The binder covers a patch of a bacterial XRE family transcriptional regulator made largely of loops and the helix ends beside them, where exposed backbone lies among aromatic, aliphatic and acidic side chains.

The target sequence is: MIIGYSEDDIPFQSRITYPMIRWIRLSKNLTQEQFGQACRIDQSVLTRIETGEIDLSLNYESRILKGCKRLNISDHTIQSIKELVQQTGE

The starting design is an antibody Fv: VH: QVQLVQSGAEVKKPGASVKVSCKASGYTSTYNKVNWMRQAPGQGLEWMGWILPKTGYATYADKFQGRVTFTLDTSISTAYMELSRLRSDDTAVYYCARRDIYSSYGYLAYWGQGTLVTVSS VL: DVVMTQSPLSLPVTLGQPASISCRSSQSLVDEDADYNLHWYLQKPGQSPQLLIYLDLYRASGVPDRFSGSGSGTDFTLKISRVEAEDVGVYYCMQDLLSRRTFGQGTKLEIK

In silico complex, binder last:
């Protein structure tokens, strides 16, 4: 039994997790530089976020989600990637 | 769900080193940093730094730079903190802590039980 | 690094009364998307710290709604609307700006 969040709580889980970022980028066959441009994130920073060295803050998560919108990557696609990553244990 | 189990209490003399282990049981991720904190008797919590399992990259709080080293043995899901040139004011309970694997935010959800290190002559 | 300053350091409270704990940072903890990089922990006697409030505003799983966080910028407050016996312990704020962390000094809450 899991004690859940109220309707107004930010979910304990983030919208995007570290292993998802590579798969989201590759869903459009993009390099880190190209995806970084869409997300307004410098390539060197994006590389370090993908490894977990730089924390994926709410700010960076927001930028990545905005980049996904610019690239026409749907919420459905993002959710499918999240489920796939969870099945692989990453 | 994750449990962090730390090694047992240690008594050390000044000038020695101590190595504390932190073993994760349950599901973990190589993206999930292992943070180290300490708490001297009757005092507050101090962050010592973290190590990232995916790359082995570590960072240390300025106070501990040069005396502390974090290492990993990923084959047994265990992180280590080694503090050298011990002095009596290093007497403290040492904690490891990690975030939830499904969260990217910096709050620490899981804490080890603590390891008392006593430094005395 | 960011310095976190808590007040009061000792907080005796009558059972059933409200309590308030302040935490001030040496620099803003609010980033450009208005996210708060401040969290609250409770360390009950003889236990490891446990997460109480994350991102200033949100209760961790299982935390009663009598606990609430507020504030922004450099000034943050933890409130307990009605103190109960199980609330005894030391409360810490923690910042995690720039992937580095610092704690406040702690506030020891006691029932008088």
């Amino acid at each position: 039994m899991i004690i859940g969040y109220s309707e107004d709580d930010i979910p304990f889980q983030s919208r995007i997790t570290y292993p998802m970022i590579r798969w989201i980028r590759l869903s459009k066959n993009l390099t880190q530089e190209q995806f970084g441009q869409a997300c307004r994130i410098d390539q060197s920073v994006l590389t370090r976020i993908e490894t977990g060295e730089i924390d994926l803050s709410l700010n960076y998560e927001s930028r990545i989600l905005k980049g996904c919108k610019r690239l026409n990557i749907s919420d459905h696609t993002i959710q499918s990637i999240k489920e796939l990553v969870q099945q692989t244990g990453e | 769900q994750v449990q962090l189990v730390q090694s047992g209490a240690e008594v050390k003399k000044p000038g020695a080193s101590v190595k504390v282990s932190c073993k994760a049981s349950g599901y973990t991720s190589t993206y999930n940093k292992v943070n180290w904190m300490r708490q001297a008797p009757g005092q507050g919590l101090e962050w010592m730094g973290w190590i990232l399992p995916k790359t082995g990259y570590a960072t240390y709080a300025d106070k501990f730079q040069g005396r502390v080293t974090f290492t990993l043995d990923t084959s047994i899901s265990t992180a280590y903190m080694e503090l050298s040139r011990l002095r009596s004011d290093d007497t403290a309970v040492y904690y490891c802590a990690r975030r939830d694997i499904y969260s990217s935010y910096g709050y620490l959800a899981y804490w080890g039980q603590g390891t008392l290190v006593t430094v005395s002559s | 690094d960011v310095v976190m300053t808590q007040s009061p350091l000792s907080l005796p409270v009558t059972l059933g009364q409200p309590a308030s704990i302040s935490c001030r940072s040496s620099q803003s903890l609010v980033d450009e998307d208005a996210d708060y990089n401040l969290h609250w922990y409770l360390q009950k006697p003889g236990q490891s710290p446990q997460l109480l409030i994350y991102l200033d505003l949100y209760r961790a799983s299982g935390v009663p709604d009598r606990f609430s966080g507020s504030g922004s910028g450099t000034d943050f407050t933890l409130k307990i609307s009605r103190v109960e016996a199980e609330d005894v312990g030391v409360y810490y704020c923690m910042q995690d700006l720039l992937s580095r962390r610092t704690f406040g000094q702690g506030t020891k809450l006691e029932i008088k």

Binder residues carry HC or LC for the heavy or light chain, and residues without a prefix belong to the target. Numbering is sequential along each chain and follows no antibody scheme. All structures and changes in binding described here are computed, not measured.

At the start, HC Tyr31 lies against Tyr18, Pro19 and Thr51, while HC Lys33 and LC Arg101 form salt bridges with Asp55. CDR-H3 hydrogen-bonds to the backbone of Phe12 and Ser14 and places HC Tyr105 against Leu58 and Glu61. Each mutant is built on and compared with the parent, the best design so far.

LC A34I makes predicted binding stronger. The CDR-L1 alanine has no lasting contact, whereas isoleucine reaches Asn59, and neighbouring LC Asp35 gains contacts with Ser57 and Asn59. The larger side chain plausibly fills space beside this helix and settles the loop, outweighing two contacts lost from CDR-H3. This mutant becomes the parent.

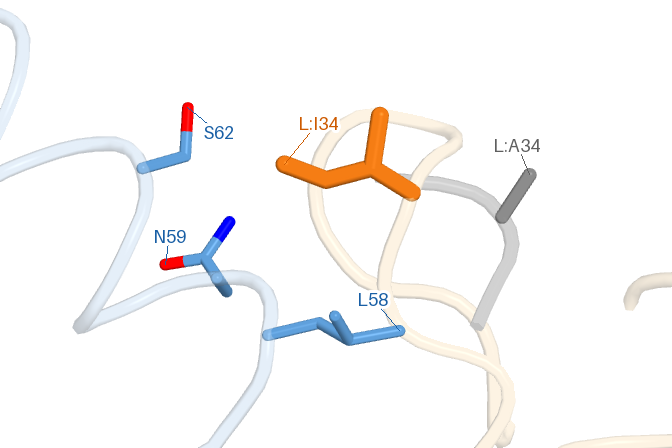
LC A34I is shown with the old side chain in gray, the new one in orange, and target residues Leu58, Asn59 and Ser62 in blue. These views use one predicted model apiece and draw its polar contacts as dashes; only those that persist from model to model count as bonds in the text.

The mutant with HC Y57L and HC Y102S, set against the parent, is predicted to be a stronger binder. In CDR-H2, leucine keeps the tyrosine's contact with Glu53. In CDR-H3, serine only grazes Pro11 through Ser14, giving up a backbone hydrogen bond to Ser14, while HC Ser104 trades a bond to the Ile16 backbone for one to Leu56. Less bulk may help the loop seat, but neither change is tested alone. Both carry forward.

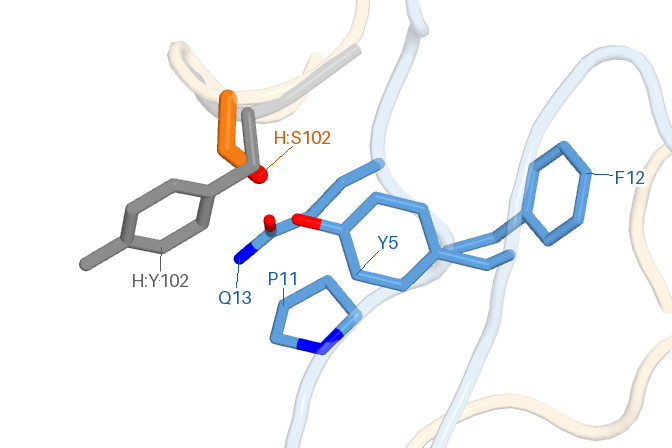
HC Y102S is shown with target residues Tyr5, Pro11, Phe12 and Gln13.

The computed verdict on HC K54D with LC D31E is essentially unchanged binding. The CDR-H2 lysine hardly reaches Thr51, and its replacement hydrogen-bonds to Tyr18. In CDR-L1, glutamate still touches Asn59 but lacks the aspartate's hydrogen bond there and its salt bridge to Arg63. The binder shifts toward Val85 and Gly89, losing contacts at Thr51 and Glu53, so gains and losses may cancel. The parent stays.

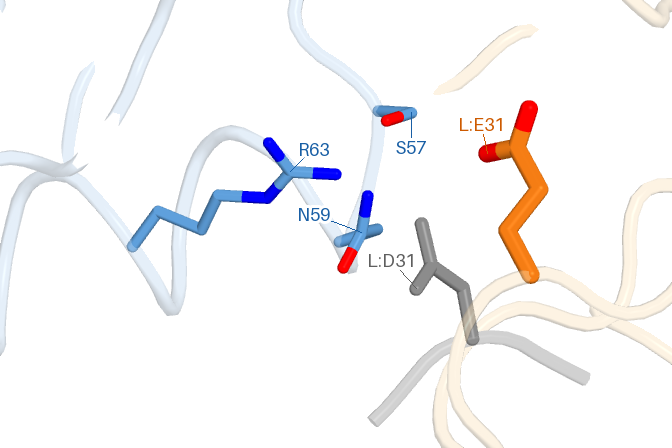
LC D31E is shown with target residues Ser57, Asn59 and Arg63.

With HC Y31F and LC S99A, the modelled interface is likely far worse than the parent's. Phenylalanine in CDR-H1 preserves the packing against Tyr18, Pro19 and Thr51, but alanine in CDR-L3 cannot make the serine's hydrogen bond to the Asp55 backbone. That bond is the visible loss, though the missing tyrosine hydroxyl may also matter. Neither change is kept.

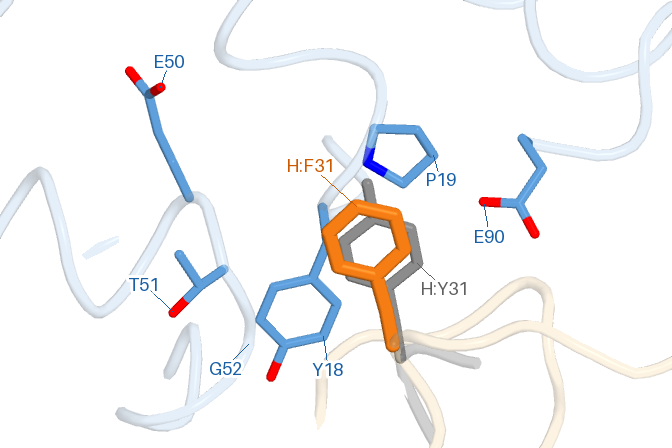
HC Y31F is shown with target residues including Tyr18, Pro19 and Thr51.

HC K33Q with HC K54S makes predicted binding far weaker. In the parent, HC Lys33 of CDR-H1 bonds to the backbone of Gly52 and Glu53 and pairs with Asp55, while HC Lys54 merely brushes Thr51. The mutant cannot be placed reliably on the target, so its contacts are unknown. Removing positive charge beside an acidic loop is a reasonable suspect, and both lysines stay.

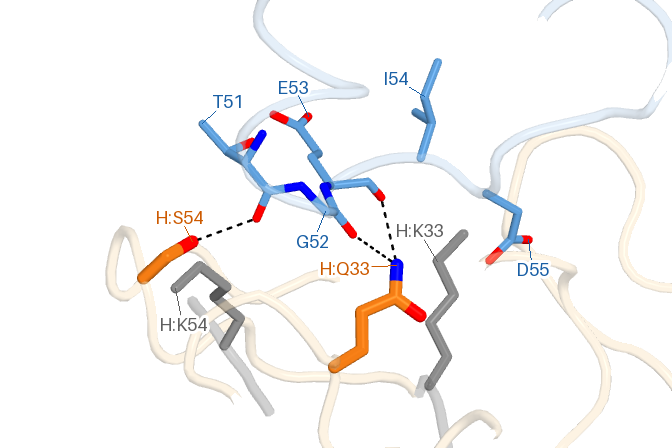
HC K33Q and HC K54S are shown with target residues Thr51 through Asp55.

The LC Y58N mutant is expected to bind about as well as the parent. Neither tyrosine nor asparagine at this CDR-L2 position holds a contact with the target, which probably explains the indifference. The change is not adopted.

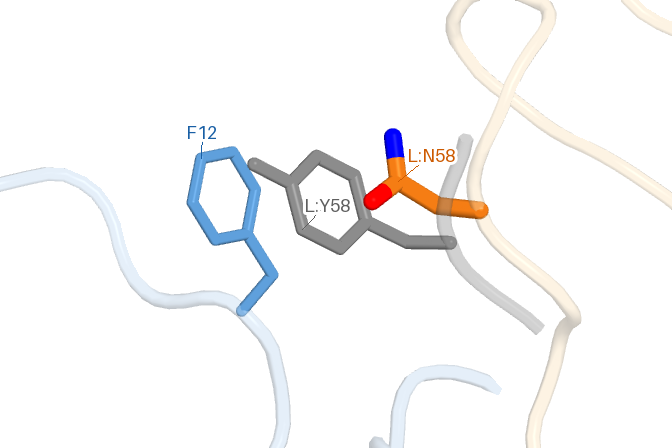
LC Y58N is shown with target residue Phe12.

The verdict on HC A109V is improved binding in the prediction. Alanine at this CDR-H3 position makes no persistent contact, but valine meets the ring of Phe12. Its two extra methyl groups probably bury more of that hydrophobic side chain, and the gain comes despite the loss of the salt bridge between LC Asp31 and Arg63. The valine joins the parent.

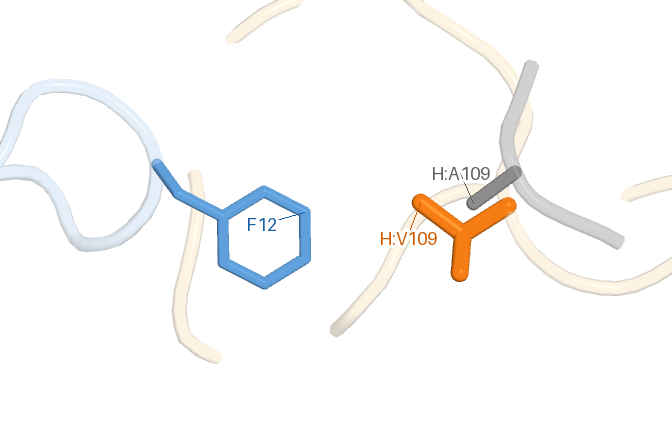
HC A109V is shown with target residue Phe12.

For HC S102F, HC S104I and LC Y54S together, the predicted interface is far worse than the parent's. Phenylalanine keeps one backbone bond to Ser14 but loses the contact HC Ser102 now has with Gln13. Isoleucine replaces the hydrogen bonds of HC Ser104 to Ser14, Tyr18 and Leu56 with packing against Phe12, Ser14 and Leu58. Framework residue LC Tyr54 covers Pro11 and Phe12 and bonds to the latter's backbone, all of which serine gives up. The pose shifts, perhaps from both crowding in CDR-H3 and lost support beside it. All three changes are dropped.

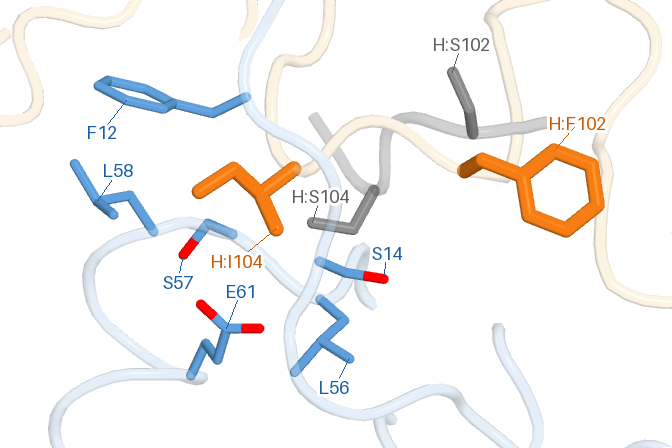
HC S104I and HC S102F are shown with target residues including Phe12, Ser14 and Leu58, with the old binder laid onto the new pose.

LC D33F makes modelled binding weaker. The aspartate has no stable contact, and phenylalanine adds one with Asn59, but LC Asp35 loses its packing against Leu58 and its bonds to the backbone of Leu58 and Asn59. The ring seems to disturb CDR-L1 more than its own contact repays, and the parent stands.

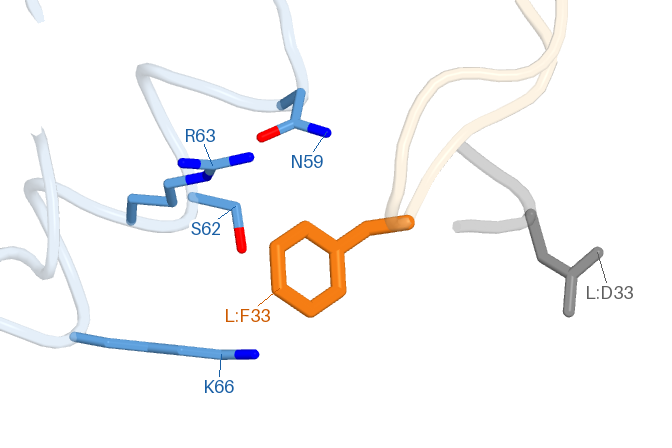
LC D33F is shown with target residues Asn59, Ser62, Arg63 and Lys66, with the old binder laid onto the new pose.

The mutant carrying HC Y31V, HC Y105Q and HC G106H is predicted to be a far weaker binder than the parent. It removes the ring lying on Tyr18, Pro19 and Thr51 and the ring spanning Ser14, Ser57, Leu58 and Glu61, and it adds bulk where glycine skims Asp55. No dependable structure of the complex emerges, so the loss cannot be apportioned. The mutant is set aside.

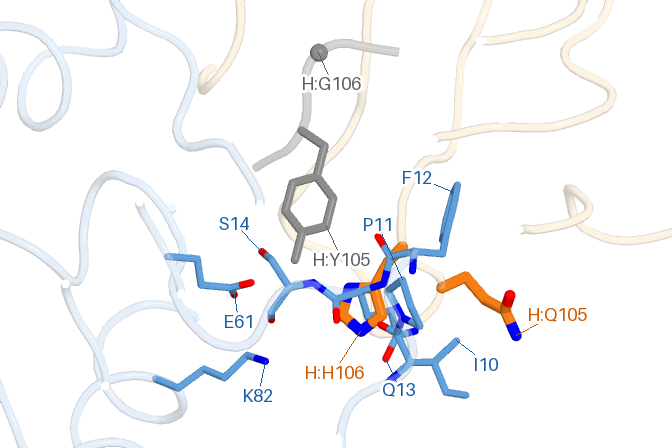
HC Y105Q and HC G106H are shown with target residues including Phe12, Ser14 and Glu61, with the mutant laid onto the parent's pose.

The computed verdict on HC W50E, HC Y105H and LC D35K is sharply reduced binding. A CDR-H2 tryptophan resting on Glu53 becomes a glutamate close to Asp55, where repulsion is likely. Histidine keeps Ser57 and Leu58 but loses Ser14 and Glu61. Lysine lies against Phe12 and Leu58 without the aspartate's hydrogen bonds along Ser57 to Asn59. The binder also moves, and any of the three changes could contribute. None is retained.

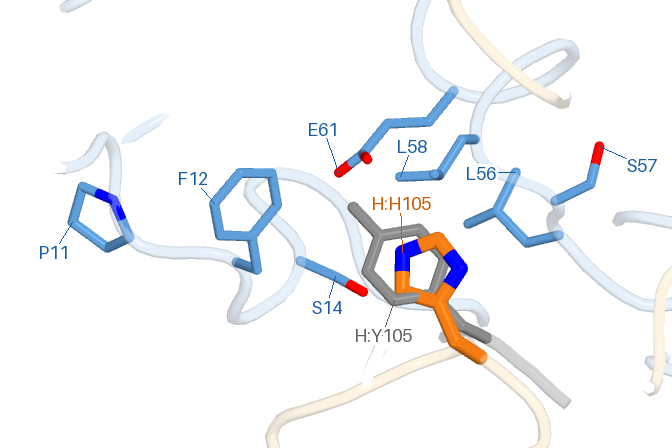
HC Y105H is shown with target residues including Ser14, Ser57, Leu58 and Glu61.

With HC L57N, HC Y105H and LC D33L, the modelled interface is likely much poorer than the parent's. Asparagine largely loses the leucine's contact with Glu53, histidine again misses Ser14 and Glu61, and LC position 33 stays off the target. Histidine's presence in two poor mutants casts suspicion on it without isolating it. The parent is unchanged.

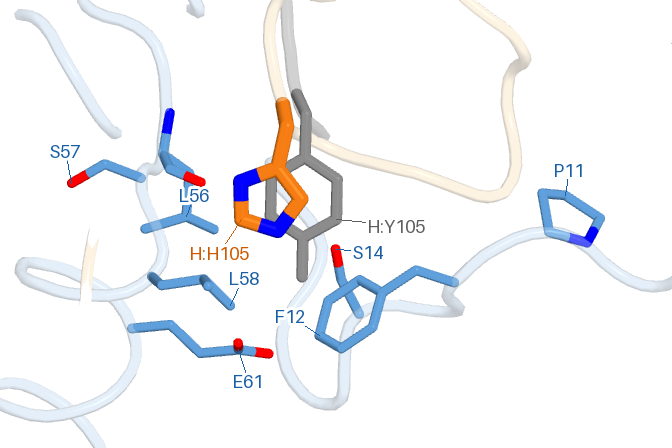
HC Y105H in this mutant is shown with target residues including Phe12, Ser14, Leu58 and Glu61.

HC Y105F alone makes predicted binding weaker. The ring still sits against Ser14, Ser57 and Leu58 and also touches Leu56, but its contact and hydrogen bond with Glu61 are gone, as is the bond from HC Ser104 to the Leu56 backbone. Since only a hydroxyl is removed, its bond to Glu61 probably matters. Tyrosine stays.

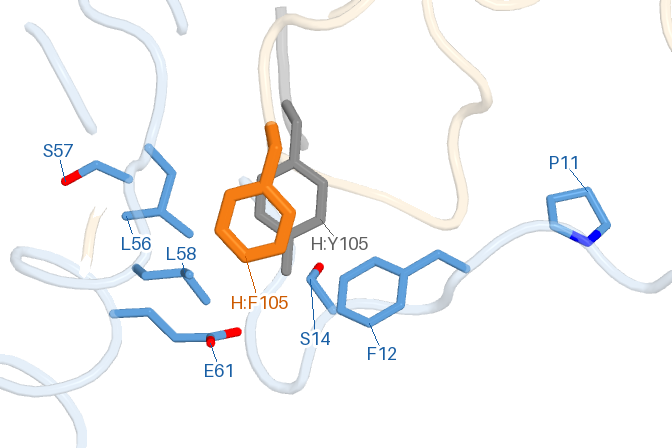
HC Y105F is shown with target residues including Ser14, Leu56, Leu58 and Glu61.

The HC Y105W mutant, compared with the parent, is a weaker binder in the model. Tryptophan keeps Ser14, Ser57 and Leu58 and adds Gln13, yet it too loses Glu61. More aromatic surface apparently cannot replace a well-placed hydrogen-bond donor, and the change is dropped.

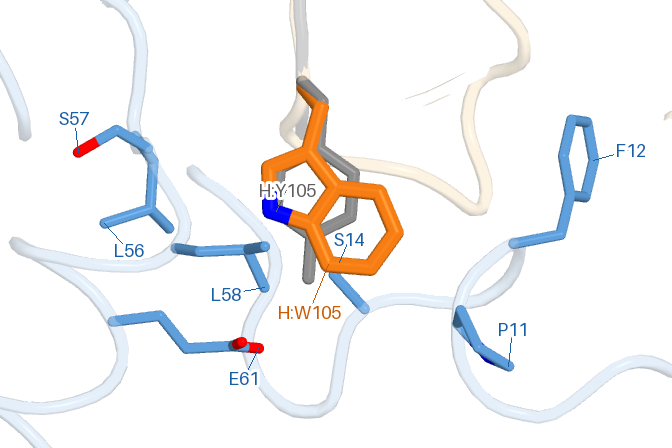
HC Y105W is shown with target residues including Ser14, Ser57, Leu58 and Glu61.

The predicted verdict on LC D31E, LC E32G and LC D56V is improved binding. LC Asp31 by now only brushes Asn59, whereas the longer glutamate rests against it and hydrogen-bonds to Ser57. Glycine gives up a salt bridge to Arg63, and LC position 56 in CDR-L2 has no regular contact before or after. LC Tyr36 gains Leu58 as LC Asp35 loses contacts with Leu58 and Asn59. Glycine may free the loop to position the glutamate, which brought no net gain in its earlier pairing, but the credit cannot be divided. All three carry forward.

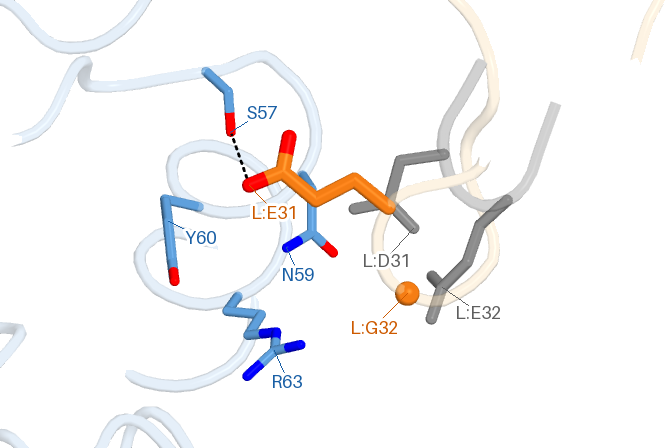
LC D31E and LC E32G are shown with target residues Ser57, Asn59, Tyr60 and Arg63.

For LC E31L, the computed interface is likely worse than the parent's. Leucine bonds to Asn59 through its backbone but loses the glutamate's packing there and its hydrogen bond to Ser57. LC Asp35 regains contacts with both residues, apparently without making up the difference. The site seems to prefer a polar side chain, and glutamate remains.

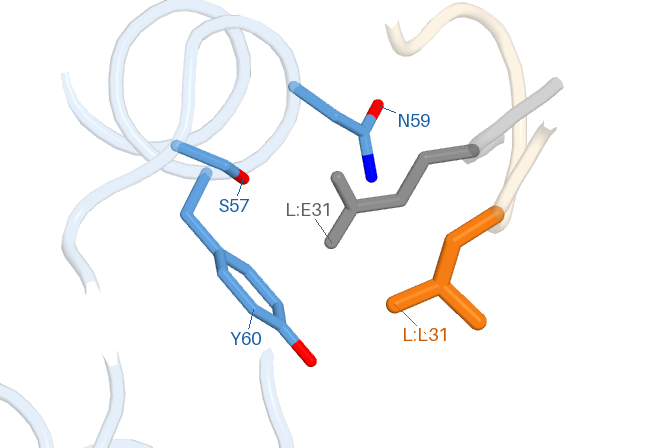
LC E31L is shown with target residues Ser57, Asn59 and Tyr60.

LC S61Y makes no appreciable difference to predicted binding. The CDR-L2 serine hydrogen-bonds to the Asp9 backbone, while tyrosine leans against that residue instead, and HC Ser104 gains a bond to Ser14. The exchange looks roughly even, and the parent keeps its serine.

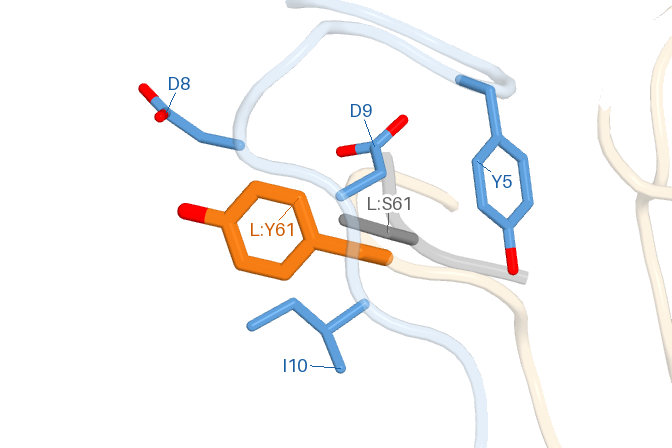
LC S61Y is shown with target residues Tyr5, Asp8, Asp9 and Ile10.

The mutant with HC Y31W and HC L52Y is expected to be a far weaker binder than the parent. Tryptophan holds Pro19 but loses Tyr18 and Thr51, and the new CDR-H2 tyrosine touches Thr51 and Gly52 where leucine touches Gly52 and Glu53. HC Lys33 also loses its hold on Glu53. The two larger side chains may crowd this part of the surface, though their effects are not separated. Neither is kept.

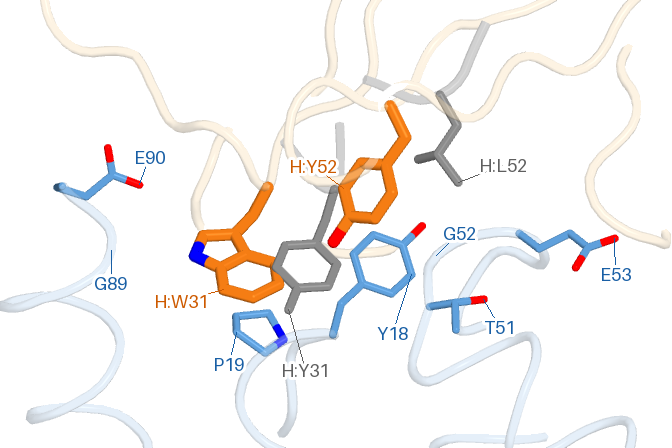
HC Y31W and HC L52Y are shown with target residues including Tyr18, Pro19, Thr51, Gly52 and Glu53.

The best design overall combines HC Y57L, Y102S and A109V with LC D31E, E32G, A34I and D56V. It is predicted to bind far better than the starting design, and its interface is modelled with confidence.

Its sequence is: VH: QVQLVQSGAEVKKPGASVKVSCKASGYTSTYNKVNWMRQAPGQGLEWMGWILPKTGLATYADKFQGRVTFTLDTSISTAYMELSRLRSDDTAVYYCARRDISSSYGYLVYWGQGTLVTVSS VL: DVVMTQSPLSLPVTLGQPASISCRSSQSLVEGDIDYNLHWYLQKPGQSPQLLIYLVLYRASGVPDRFSGSGSGTDFTLKISRVEAEDVGVYYCMQDLLSRRTFGQGTKLEIK

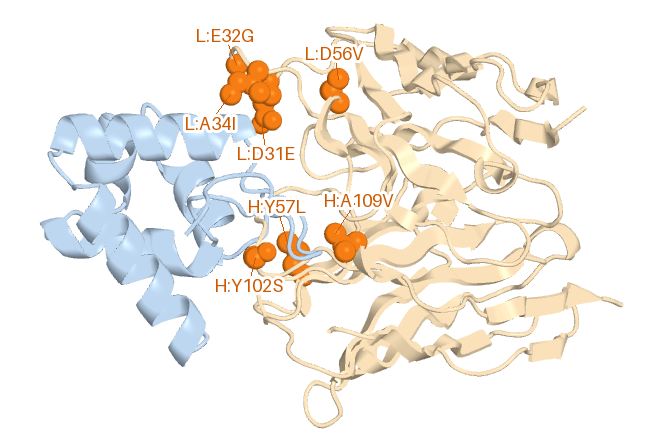
The whole final complex is shown with the target in pale blue, the binder in pale orange, and side chains that differ from the start as orange spheres.

The predictions favor a binder that reaches across Ser14, Ser57 and Leu58 with a ring and donates a hydrogen bond to Glu61. Tyrosine at HC position 105 does both, and single changes to phenylalanine or tryptophan fall short. Single changes also support branched hydrophobic residues at HC position 109, beside Pro11 and Phe12, and at LC position 34, beside Leu58 and Asn59. At LC position 31 they favor a glutamate that reaches Ser57 over a leucine.

On the less direct evidence of combined changes, the predictions favor tyrosine at HC position 31 against Tyr18 and Pro19, tyrosine at LC position 54 against Phe12, and serines at HC positions 102 and 104, where CDR-H3 runs close to the target backbone. The acidic loop bearing Glu53 and Asp55 appears best met by positive charges and hydrogen-bond donors, supplied here by HC Lys33, LC Ser99 and the untested LC Arg101. Salt bridges to Arg63 appear dispensable. The predictions argue against adding negative charge near Asp55, enlarging side chains that already fit closely, and gaining hydrophobic contact at the cost of hydrogen bonds along Ser57 to Glu61.